User: What surface does this antibody Fv cover on its target, an archaeal NusA-like transcription termination signal-binding factor?

Target: MKLTLDSINNINLFENLTGARVKDCITEERKLIFLVEEGNIKQALGKENSNIFRLEKLLKKQIEIIGYSDDVLKFVRNLIYPNRADEIKIDNNNVIIVINDPVMKGRAFGRGRENLKKINDLVKKYFKMEVKIV

Starting design: VH: QVQLVQSGAEVKKPGASVKVSCKGSGYTFTDYYIHWVRQAPGQRLEWIGEINALTSLKRYNQKFKGRVTLTVDISASTAYMELSSLRSEDTAVYYCARTELLLSALDIWGQGTLVTVSS VL: DVVMTQSPLSLPVTPGEPASISCRSSQSLVDGDGDIFLNWYLQKPGQSPQLLIYGASNRFSGVPDRFSGSGSGTDFTLKISRVEAEDVGVYYCMQTFEAPFTFGQGTKVEIK

Predicted starting complex, target first:
């Protein structure tokens, strides 16, 4: 399977070059998103971000690194970056993201709610919770 | 229409700081790096640095490290370059330009911002 | 830093005649996949630079076919098959192989 082989190769190259363990790799048309333990973000970036620029040359895609945290609220903050929430709270099995600025709220949803869907899929995968933006 | 529009000309004294803005329109701002390049009178173009418009990942030409700060305001689709501790040698036209990673070239340039540093 | 050296620095031309500009880098601009990180720009009088050629030989969208680029390794050439009045300005090569990204000195093309 080409997609699975490409993902394995991308993860191996990333880990070999940076020394940082990859928790997940999400392939998009124009970029690769690497989910890395939050404590390893600095190592993954390298001195003066050198690792990421080198990876972009080697993988021929834009590289985005998102920090994984065992704290779901922190993880959700990482996922919505650079948007900022006024509050993030848990209500039953839902993570509620409160964004008062309508421009930031719209960006957090994304066109056709596509960004919310991506955030929700990742939170379901690792925490088995749902995500809502209010 | 894809364009980058920069803030207007500035006159500064030595030791001051300047902050130049670069607003992108007509494209998805967060898909690109924004580069900053300057051109002193009669001199070649000089690369200052780059910033990822989505992640704010950045790097600088070491010549300017410590004096230059690159930032992005995604909600405004605007990049900023701040240069501090200005000297007369910093008198130049400052350009922003974008690049897509795969193209590896500066395909769209702003109109330039003249910064004059004089006593 | 990668040093980029252009020649000639001044190139007076007669309209309708060809023009050729050389650019030399202090190290190879070719990566392990064979991609070439050399670009050409034109800065017309009073304007910001505009992209002509990327990857040594690929014409950017909207650039007339009288412009062509060639070369690999450390030696690169921009050719204009028949110079027109609108082609006057300063031509720069730029490498994007290694930061800091660097430009040649420029070649001023003018009608004589």
């Amino acid at each position: 399977m080409k997609l699975t082989l490409d993902s394995i190769n991308n993860i191996n190259l990333f880990e070999n070059l940076t020394g940082a363990r990859v928790k997940d790799c999400i392939t998009e048309e124009r970029k690769l998103i690497f989910l890395v333990e939050e404590g390893n973000i600095k190592q993954a970036l390298g001195k003066e971000n050198s690792n990421i620029f080198r990876l972009e040359k080697l993988l021929k895609k834009q590289i985005e690194i998102i920090g994984y945290s065992d704290d779901v609220l922190k993880f959700v903050r990482n996922l919505i970056y650079p948007n900022r929430a006024d509050e993030i709270k848990i209500d039953n099995n839902n993570v509620i993201i409160v964004i008062n600025d309508p421009v930031m709220k719209g960006r957090a949803f994304g066109r056709g709610r596509e960004n919310l869907k991506k955030i929700n899929d990742l939170v379901k995968k690792y925490f088995k919770m749902e995500v809502k933006i209010v | 229409q894809v364009q980058l529009v920069q803030s207007g000309a500035e006159v500064k004294k030595p030791g001051a700081s300047v902050k130049v803005s670069c607003k992108g329109s007509g494209y998805t701002f967060t898909d690109y790096y924004i580069h900053w390049v300057r051109q002193a009178p009669g001199q070649r173009l000089e690369w200052i640095g780059e910033i990822n418009a989505l992640t704010s990942l950045k790097r600088y030409n070491q010549k300017f490290k410590g004096r230059v700060t690159l930032t992005v305001d995604i909600s405004a689709s605007t990049a900023y370059m701040e240069l501090s501790s200005l000297r007369s040698e910093d008198t130049a036209v400052y350009y922003c330009a974008r690049t897509e990673l795969l193209l590896s070239a500066l395909d769209i340039w702003g109109q330039g911002t003249l910064v004059t540093v004089s006593s | 830093d990668v040093v980029m050296t252009q020649s000639p620095l001044s190139l007076p031309v007669t309209p309708g005649e060809p023009a050729s500009i050389s650019c030399r880098s202090s190290q190879s601009l070719v990566d392990g996949d064979g991609d070439i990180f050399l670009n050409w720009y034109l800065q017309k009088p009073g304007q910001s630079p505009q992209l002509l050629i990327y990857g040594a030989s690929n014409r950017f969208s909207g650039v007339p076919d009288r412009f062509s680029g060639s070369g690999s390794g450390t030696d690169f050439t921009l050719k204009i098959s028949r110079v027109e009045a609108e082609d006057v300005g300063v031509y720069y090569c730029m490498q994007t192989f290694e930061a800091p990204f660097t430009f040649g000195q420029g070649t001023k093309v003018e009608i004589k």

Model: It covers a helix and the loops and strand beside it. The heavy chain surrounds target F53, E56 and Q62, while the light chain faces target K57 and K60. Numbering runs sequentially along each chain, without an antibody scheme. All structures and binding effects here are computed, and none is measured.

User: What does heavy-chain L57W do as a first step?

Model: This CDR-H2 leucine rests against target N49, I52 and F53. The edit is predicted to impair binding. Tryptophan cannot be placed reliably, perhaps because it is too bulky. The starting design remains the reference, meaning the best so far, on which each step builds.

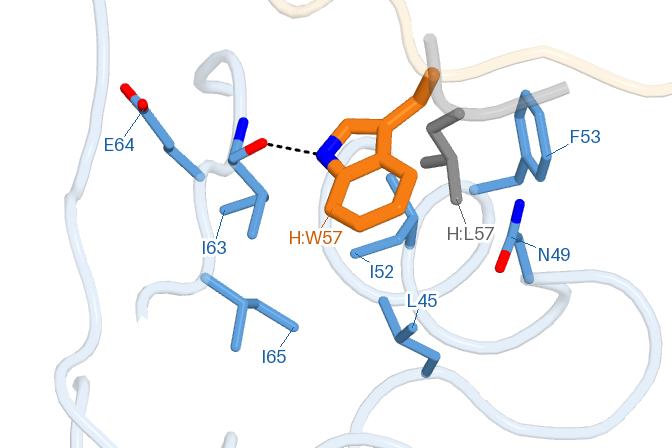
Heavy-chain L57W near target N49, I52 and F53, with the old side chain gray, the new one orange and target residues blue. Each close-up shows one of several predicted models, with close polar atoms joined by dashes; some don't hold up in repeat predictions, and the text doesn't count them.

User: And heavy-chain L54S?

Model: This CDR-H2 leucine only grazes target K31, Q62, E64 and P82. Predicted binding is improved, and the edit joins the reference. Serine keeps faint contact with target K31 and P82, while heavy-chain Y33 gains contact with target Q62. A small polar residue may suit these mostly polar surroundings better than a loosely held leucine.

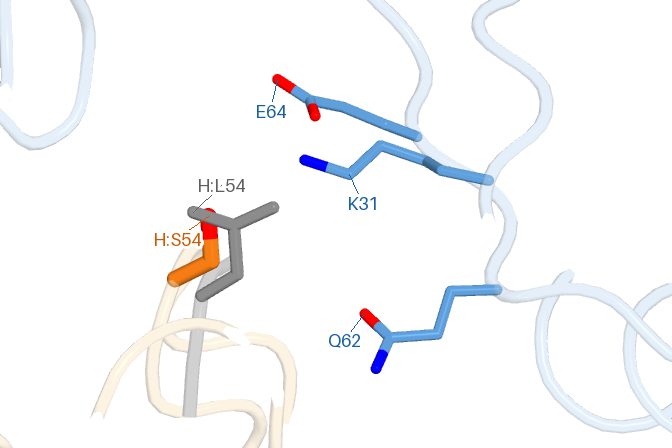
Heavy-chain L54S with target K31, Q62 and E64.

User: What about heavy-chain Y33V?

Model: The CDR-H1 tyrosine lies against target F53, E56 and Q62 and hydrogen-bonds to E56. The variant is far less likely to bind, by the model, and is dropped. Valine has no well-defined placement, and probably cannot replace either the ring's reach or its hydroxyl.

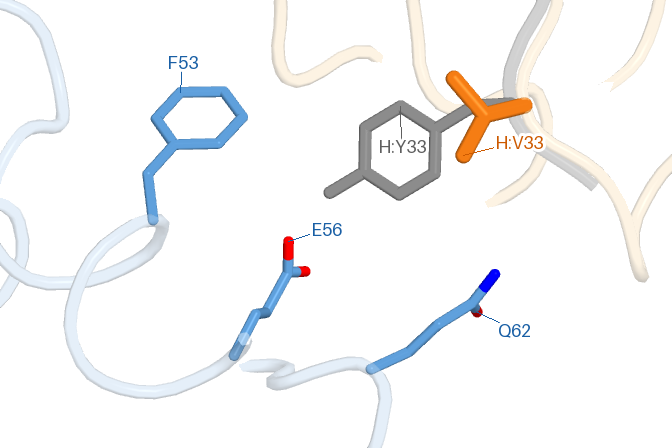
Heavy-chain Y33V with target F53, E56 and Q62.

User: How does heavy-chain Y33R fare?

Model: It replaces the same tyrosine, with its ring contacts and bond to target E56. Predicted binding is about unchanged, so the reference stays. Arginine forms a salt bridge with target E56, and heavy-chain S54 bonds to target E64. Heavy-chain L57 trades target F53 for L45, and heavy-chain D31 loses a backbone hydrogen bond to target Q62. The gains may offset the losses.

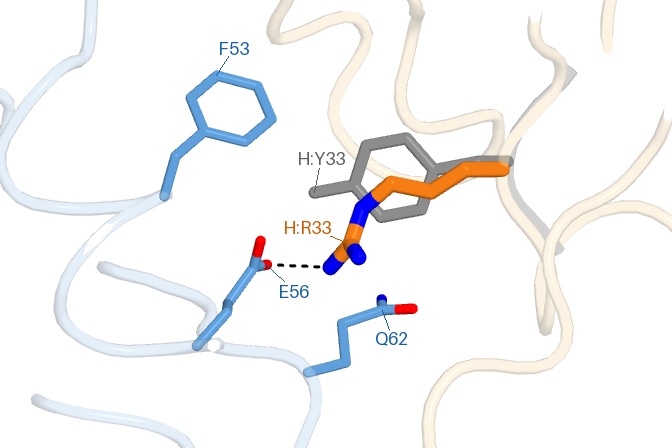
Heavy-chain Y33R with target F53, E56 and Q62.

User: What happens with heavy-chain L102Y?

Model: This CDR-H3 leucine leans on target K60. The edit is computed to be unfavorable and is not kept. Tyrosine only brushes that lysine, suggesting that leucine fits its hydrocarbon stem better.

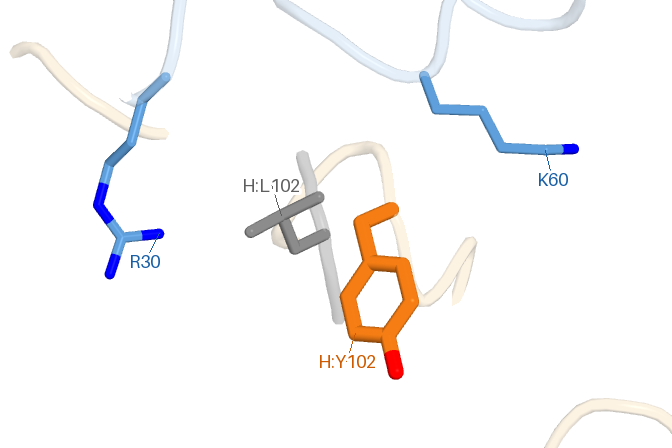
Heavy-chain L102Y with target R30 and K60.

User: And heavy-chain N52T together with light-chain D31E?

Model: The CDR-H2 asparagine hydrogen-bonds to target Q62, and the CDR-L1 aspartate forms a salt bridge with target K60. The pair is predicted to improve binding, and both enter the reference.

Glutamate bridges to target R54 and K57, plausibly through its longer reach, while threonine only skims target F53 and Q62. Heavy-chain S54 now bonds to target Q62, heavy-chain L57 trades target F53 for L45, and heavy-chain I74 loses target P82 and R107. This step alone cannot assign credit to either edit.

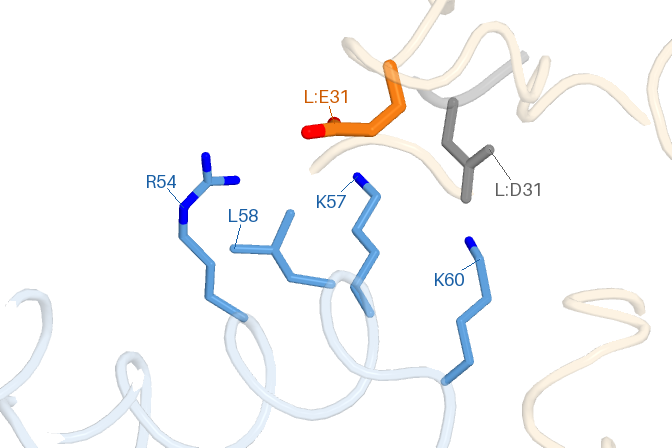
Light-chain D31E with target R54, K57, L58 and K60.

User: What does heavy-chain Y32F do?

Model: This CDR-H1 tyrosine makes only glancing contact with target Q62. The edit is computed to be roughly neutral, and the reference holds. Phenylalanine touches the same residue just as lightly, so the hydroxyl seems to contribute little.

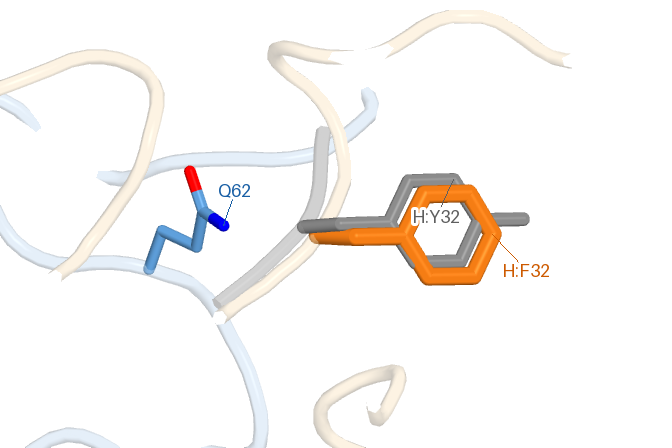
Heavy-chain Y32F with target Q62.

User: How about heavy-chain L57F?

Model: In the current reference, the leucine contacts target L45 and I52. Predicted binding is essentially unchanged, so leucine stays. Phenylalanine keeps those contacts and adds target N49 and F53, without evident benefit. The site apparently accommodates a single ring more readily than tryptophan's two.

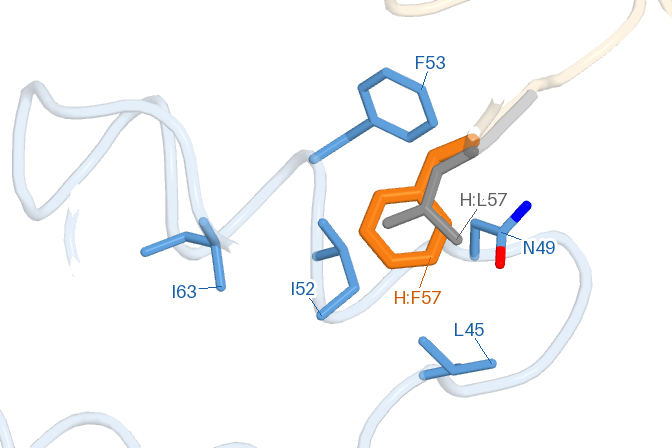
Heavy-chain L57F with target L45, N49, I52 and F53.

User: And heavy-chain L101H?

Model: This CDR-H3 leucine nestles among target E56, K60 and K61. The edit is expected to hurt binding and is set aside. Histidine keeps those neighbors and bonds to the backbone of target E56. However, heavy-chain Y33 loses target F53 and Q62, and heavy-chain D31 loses its backbone bond to target Q62. That disturbance may cost more than the new bond provides.

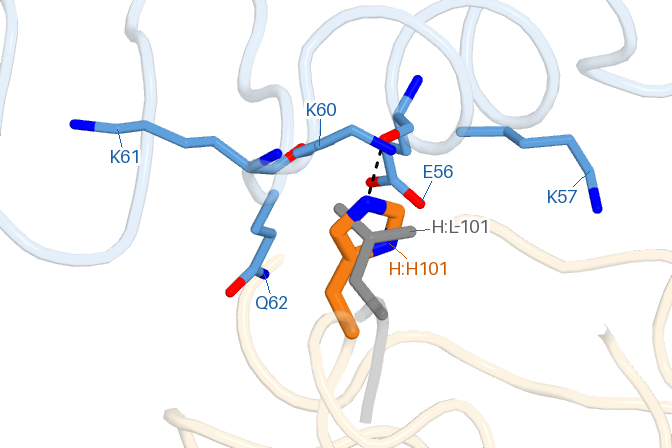
Heavy-chain L101H with target E56, K60, K61 and Q62.

User: What about light-chain D33F?

Model: This CDR-L1 aspartate forms a salt bridge with target K60. Predicted binding is reduced, so aspartate remains. Phenylalanine makes no lasting contact with the target, and the lost charge pairing is the likely cost.

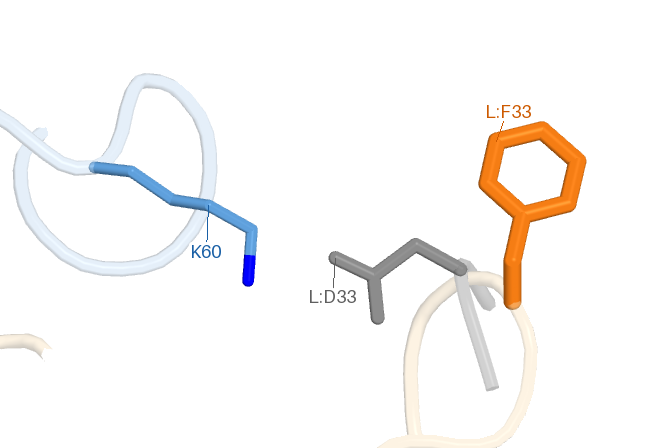
Light-chain D33F with target K60.

User: How does heavy-chain L102Y fare on the current reference?

Model: The leucine still rests on target K60. By the model, the variant is again less likely to bind, and it is dropped. Tyrosine finds no stable partner on the target. Light-chain E31 gains target L58, but heavy-chain Y33 loses target Q62 and heavy-chain L57 loses target L45. As before, the ring appears to fit poorly.

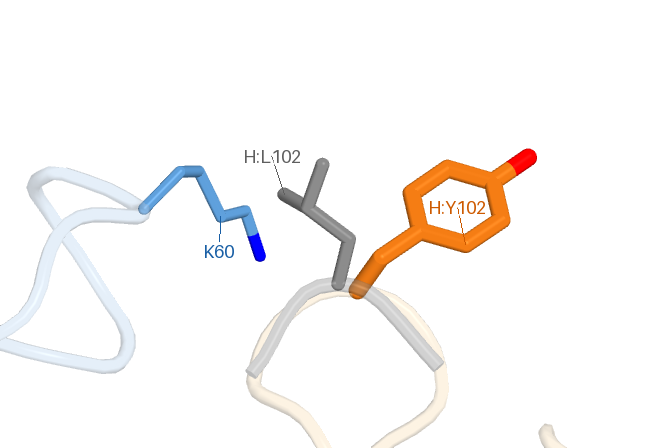
Heavy-chain L102Y with target K60.

User: What happens with heavy-chain T52N?

Model: The threonine only grazes target F53 and Q62. Restoring asparagine is computed to be favorable, and this becomes the reference. Its hydrogen bond to target Q62 returns, which probably helps, although heavy-chain Y33 and S54 lose their contacts there. Heavy-chain L57 moves back from target L45 to F53, heavy-chain L101 reaches target Q62, and heavy-chain S104 bonds to target K60.

Only light-chain D31E now separates this design from the reference before the paired step, so the predicted gain over that design belongs to the glutamate.

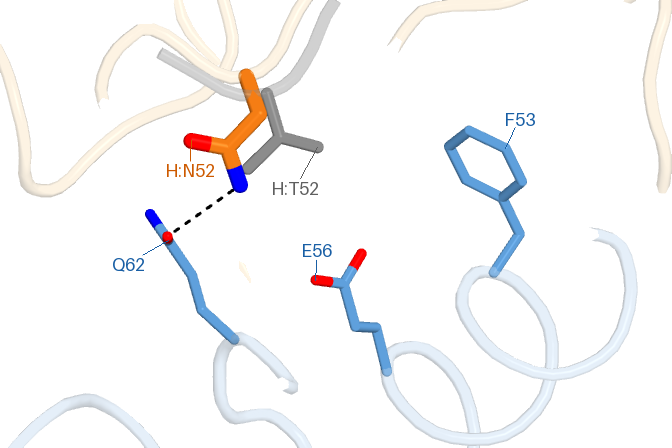
Heavy-chain T52N with target F53, E56 and Q62.

User: And heavy-chain Y33R on this reference?

Model: Here the tyrosine contacts target F53 and E56 and hydrogen-bonds to the latter. The edit is predicted to impair binding severely, so tyrosine stays. Arginine again pairs with target E56, and new backbone bonds form elsewhere, but heavy-chain L57 loses target N49 and F53, and heavy-chain S104 loses target K60. Since the same edit is neutral in the earlier step, tolerance of arginine seems to depend on the surrounding residues.

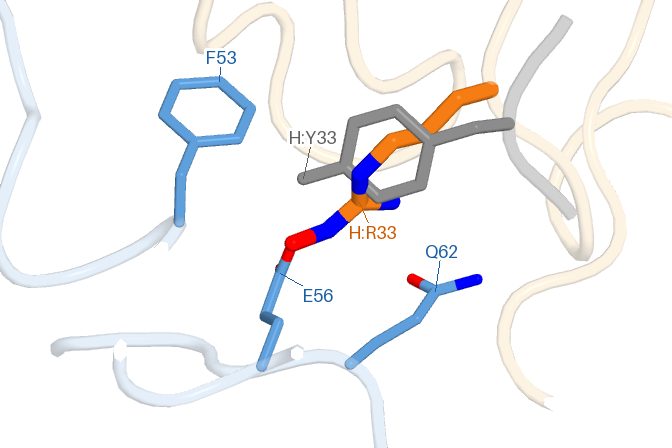
Heavy-chain Y33R with target F53, E56 and Q62.

User: What about heavy-chain R59G with light-chain T96I?

Model: The CDR-H2 arginine lies against target F53, and the CDR-L3 threonine lightly touches target K57. Predicted binding is greatly reduced, and neither edit is kept. Glycine hardly reaches target F53, isoleucine makes a backbone hydrogen bond to target K57, and heavy-chain S104 loses target K60. Uncovering the target's phenylalanine is a plausible cause, but the two edits cannot be separated.

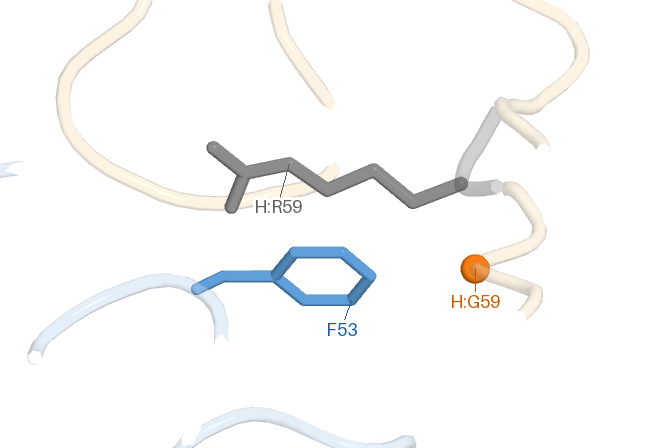
Heavy-chain R59G with target F53.

User: And heavy-chain L101Y?

Model: The leucine now sits against target K61 and Q62. The edit is expected to hurt binding badly and is dropped. Tyrosine keeps target Q62 but loses K61, and heavy-chain S104 loses its bond to target K60. Light-chain D33 and F97 gain contacts with target K60 and K57, respectively, apparently without compensating. As with histidine, a ring may be the wrong shape here.

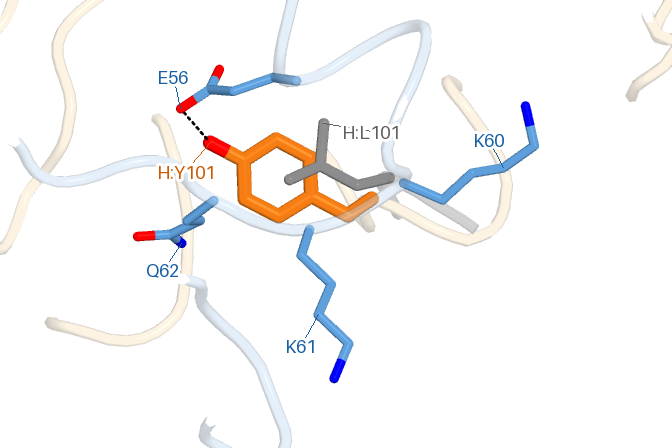
Heavy-chain L101Y with target E56, K60, K61 and Q62.

User: Which design ranks best overall?

Model: It is the reference carrying heavy-chain L54S and light-chain D31E: VH: QVQLVQSGAEVKKPGASVKVSCKGSGYTFTDYYIHWVRQAPGQRLEWIGEINASTSLKRYNQKFKGRVTLTVDISASTAYMELSSLRSEDTAVYYCARTELLLSALDIWGQGTLVTVSS VL: DVVMTQSPLSLPVTPGEPASISCRSSQSLVEGDGDIFLNWYLQKPGQSPQLLIYGASNRFSGVPDRFSGSGSGTDFTLKISRVEAEDVGVYYCMQTFEAPFTFGQGTKVEIK

By the model, it is far more likely to bind than the starting design, with moderate confidence in its predicted interface.

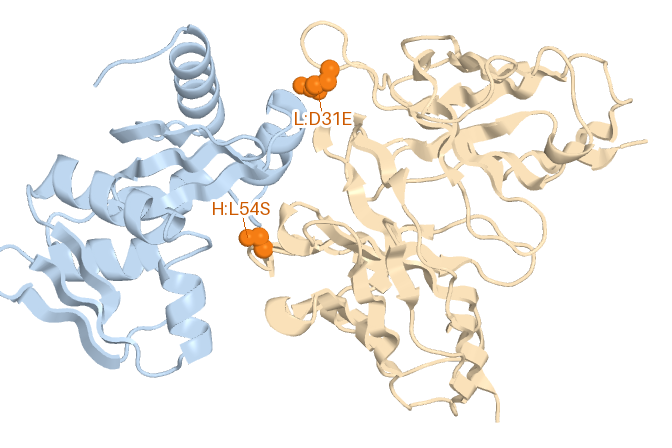
The whole final complex, with the target pale blue, the binder pale orange and the side chains that differ from the start as orange spheres.

User: What does this target want from a binder?

Model: The predictions favor enclosing target F53 with heavy-chain Y33, E50, L57 and R59, with the tyrosine also bonding to target E56. On the heavy chain, they favor asparagine at 52 to bond with target Q62, a small polar serine at 54, and leucines at 101 and 102 near target K61 and K60. Heavy-chain position 57 accepts leucine or phenylalanine.

They also favor acidic side chains opposite the target's basic ones: light-chain E31 for target R54 and K57, light-chain D33 and D35 near target K60, and heavy-chain D31 for target R30. The light-chain D33 bridge appears in only some designs, and heavy-chain D31 and E50 and light-chain D35 are supported by modelled contacts alone.

The predictions argue against replacing heavy-chain Y33 with valine or arginine, putting tryptophan at heavy-chain 57, or placing rings at heavy-chain 101, heavy-chain 102 or light-chain 33. They also disfavor combining heavy-chain R59G with light-chain T96I. An added contact is not enough to improve predicted binding, especially when neighboring ones are lost.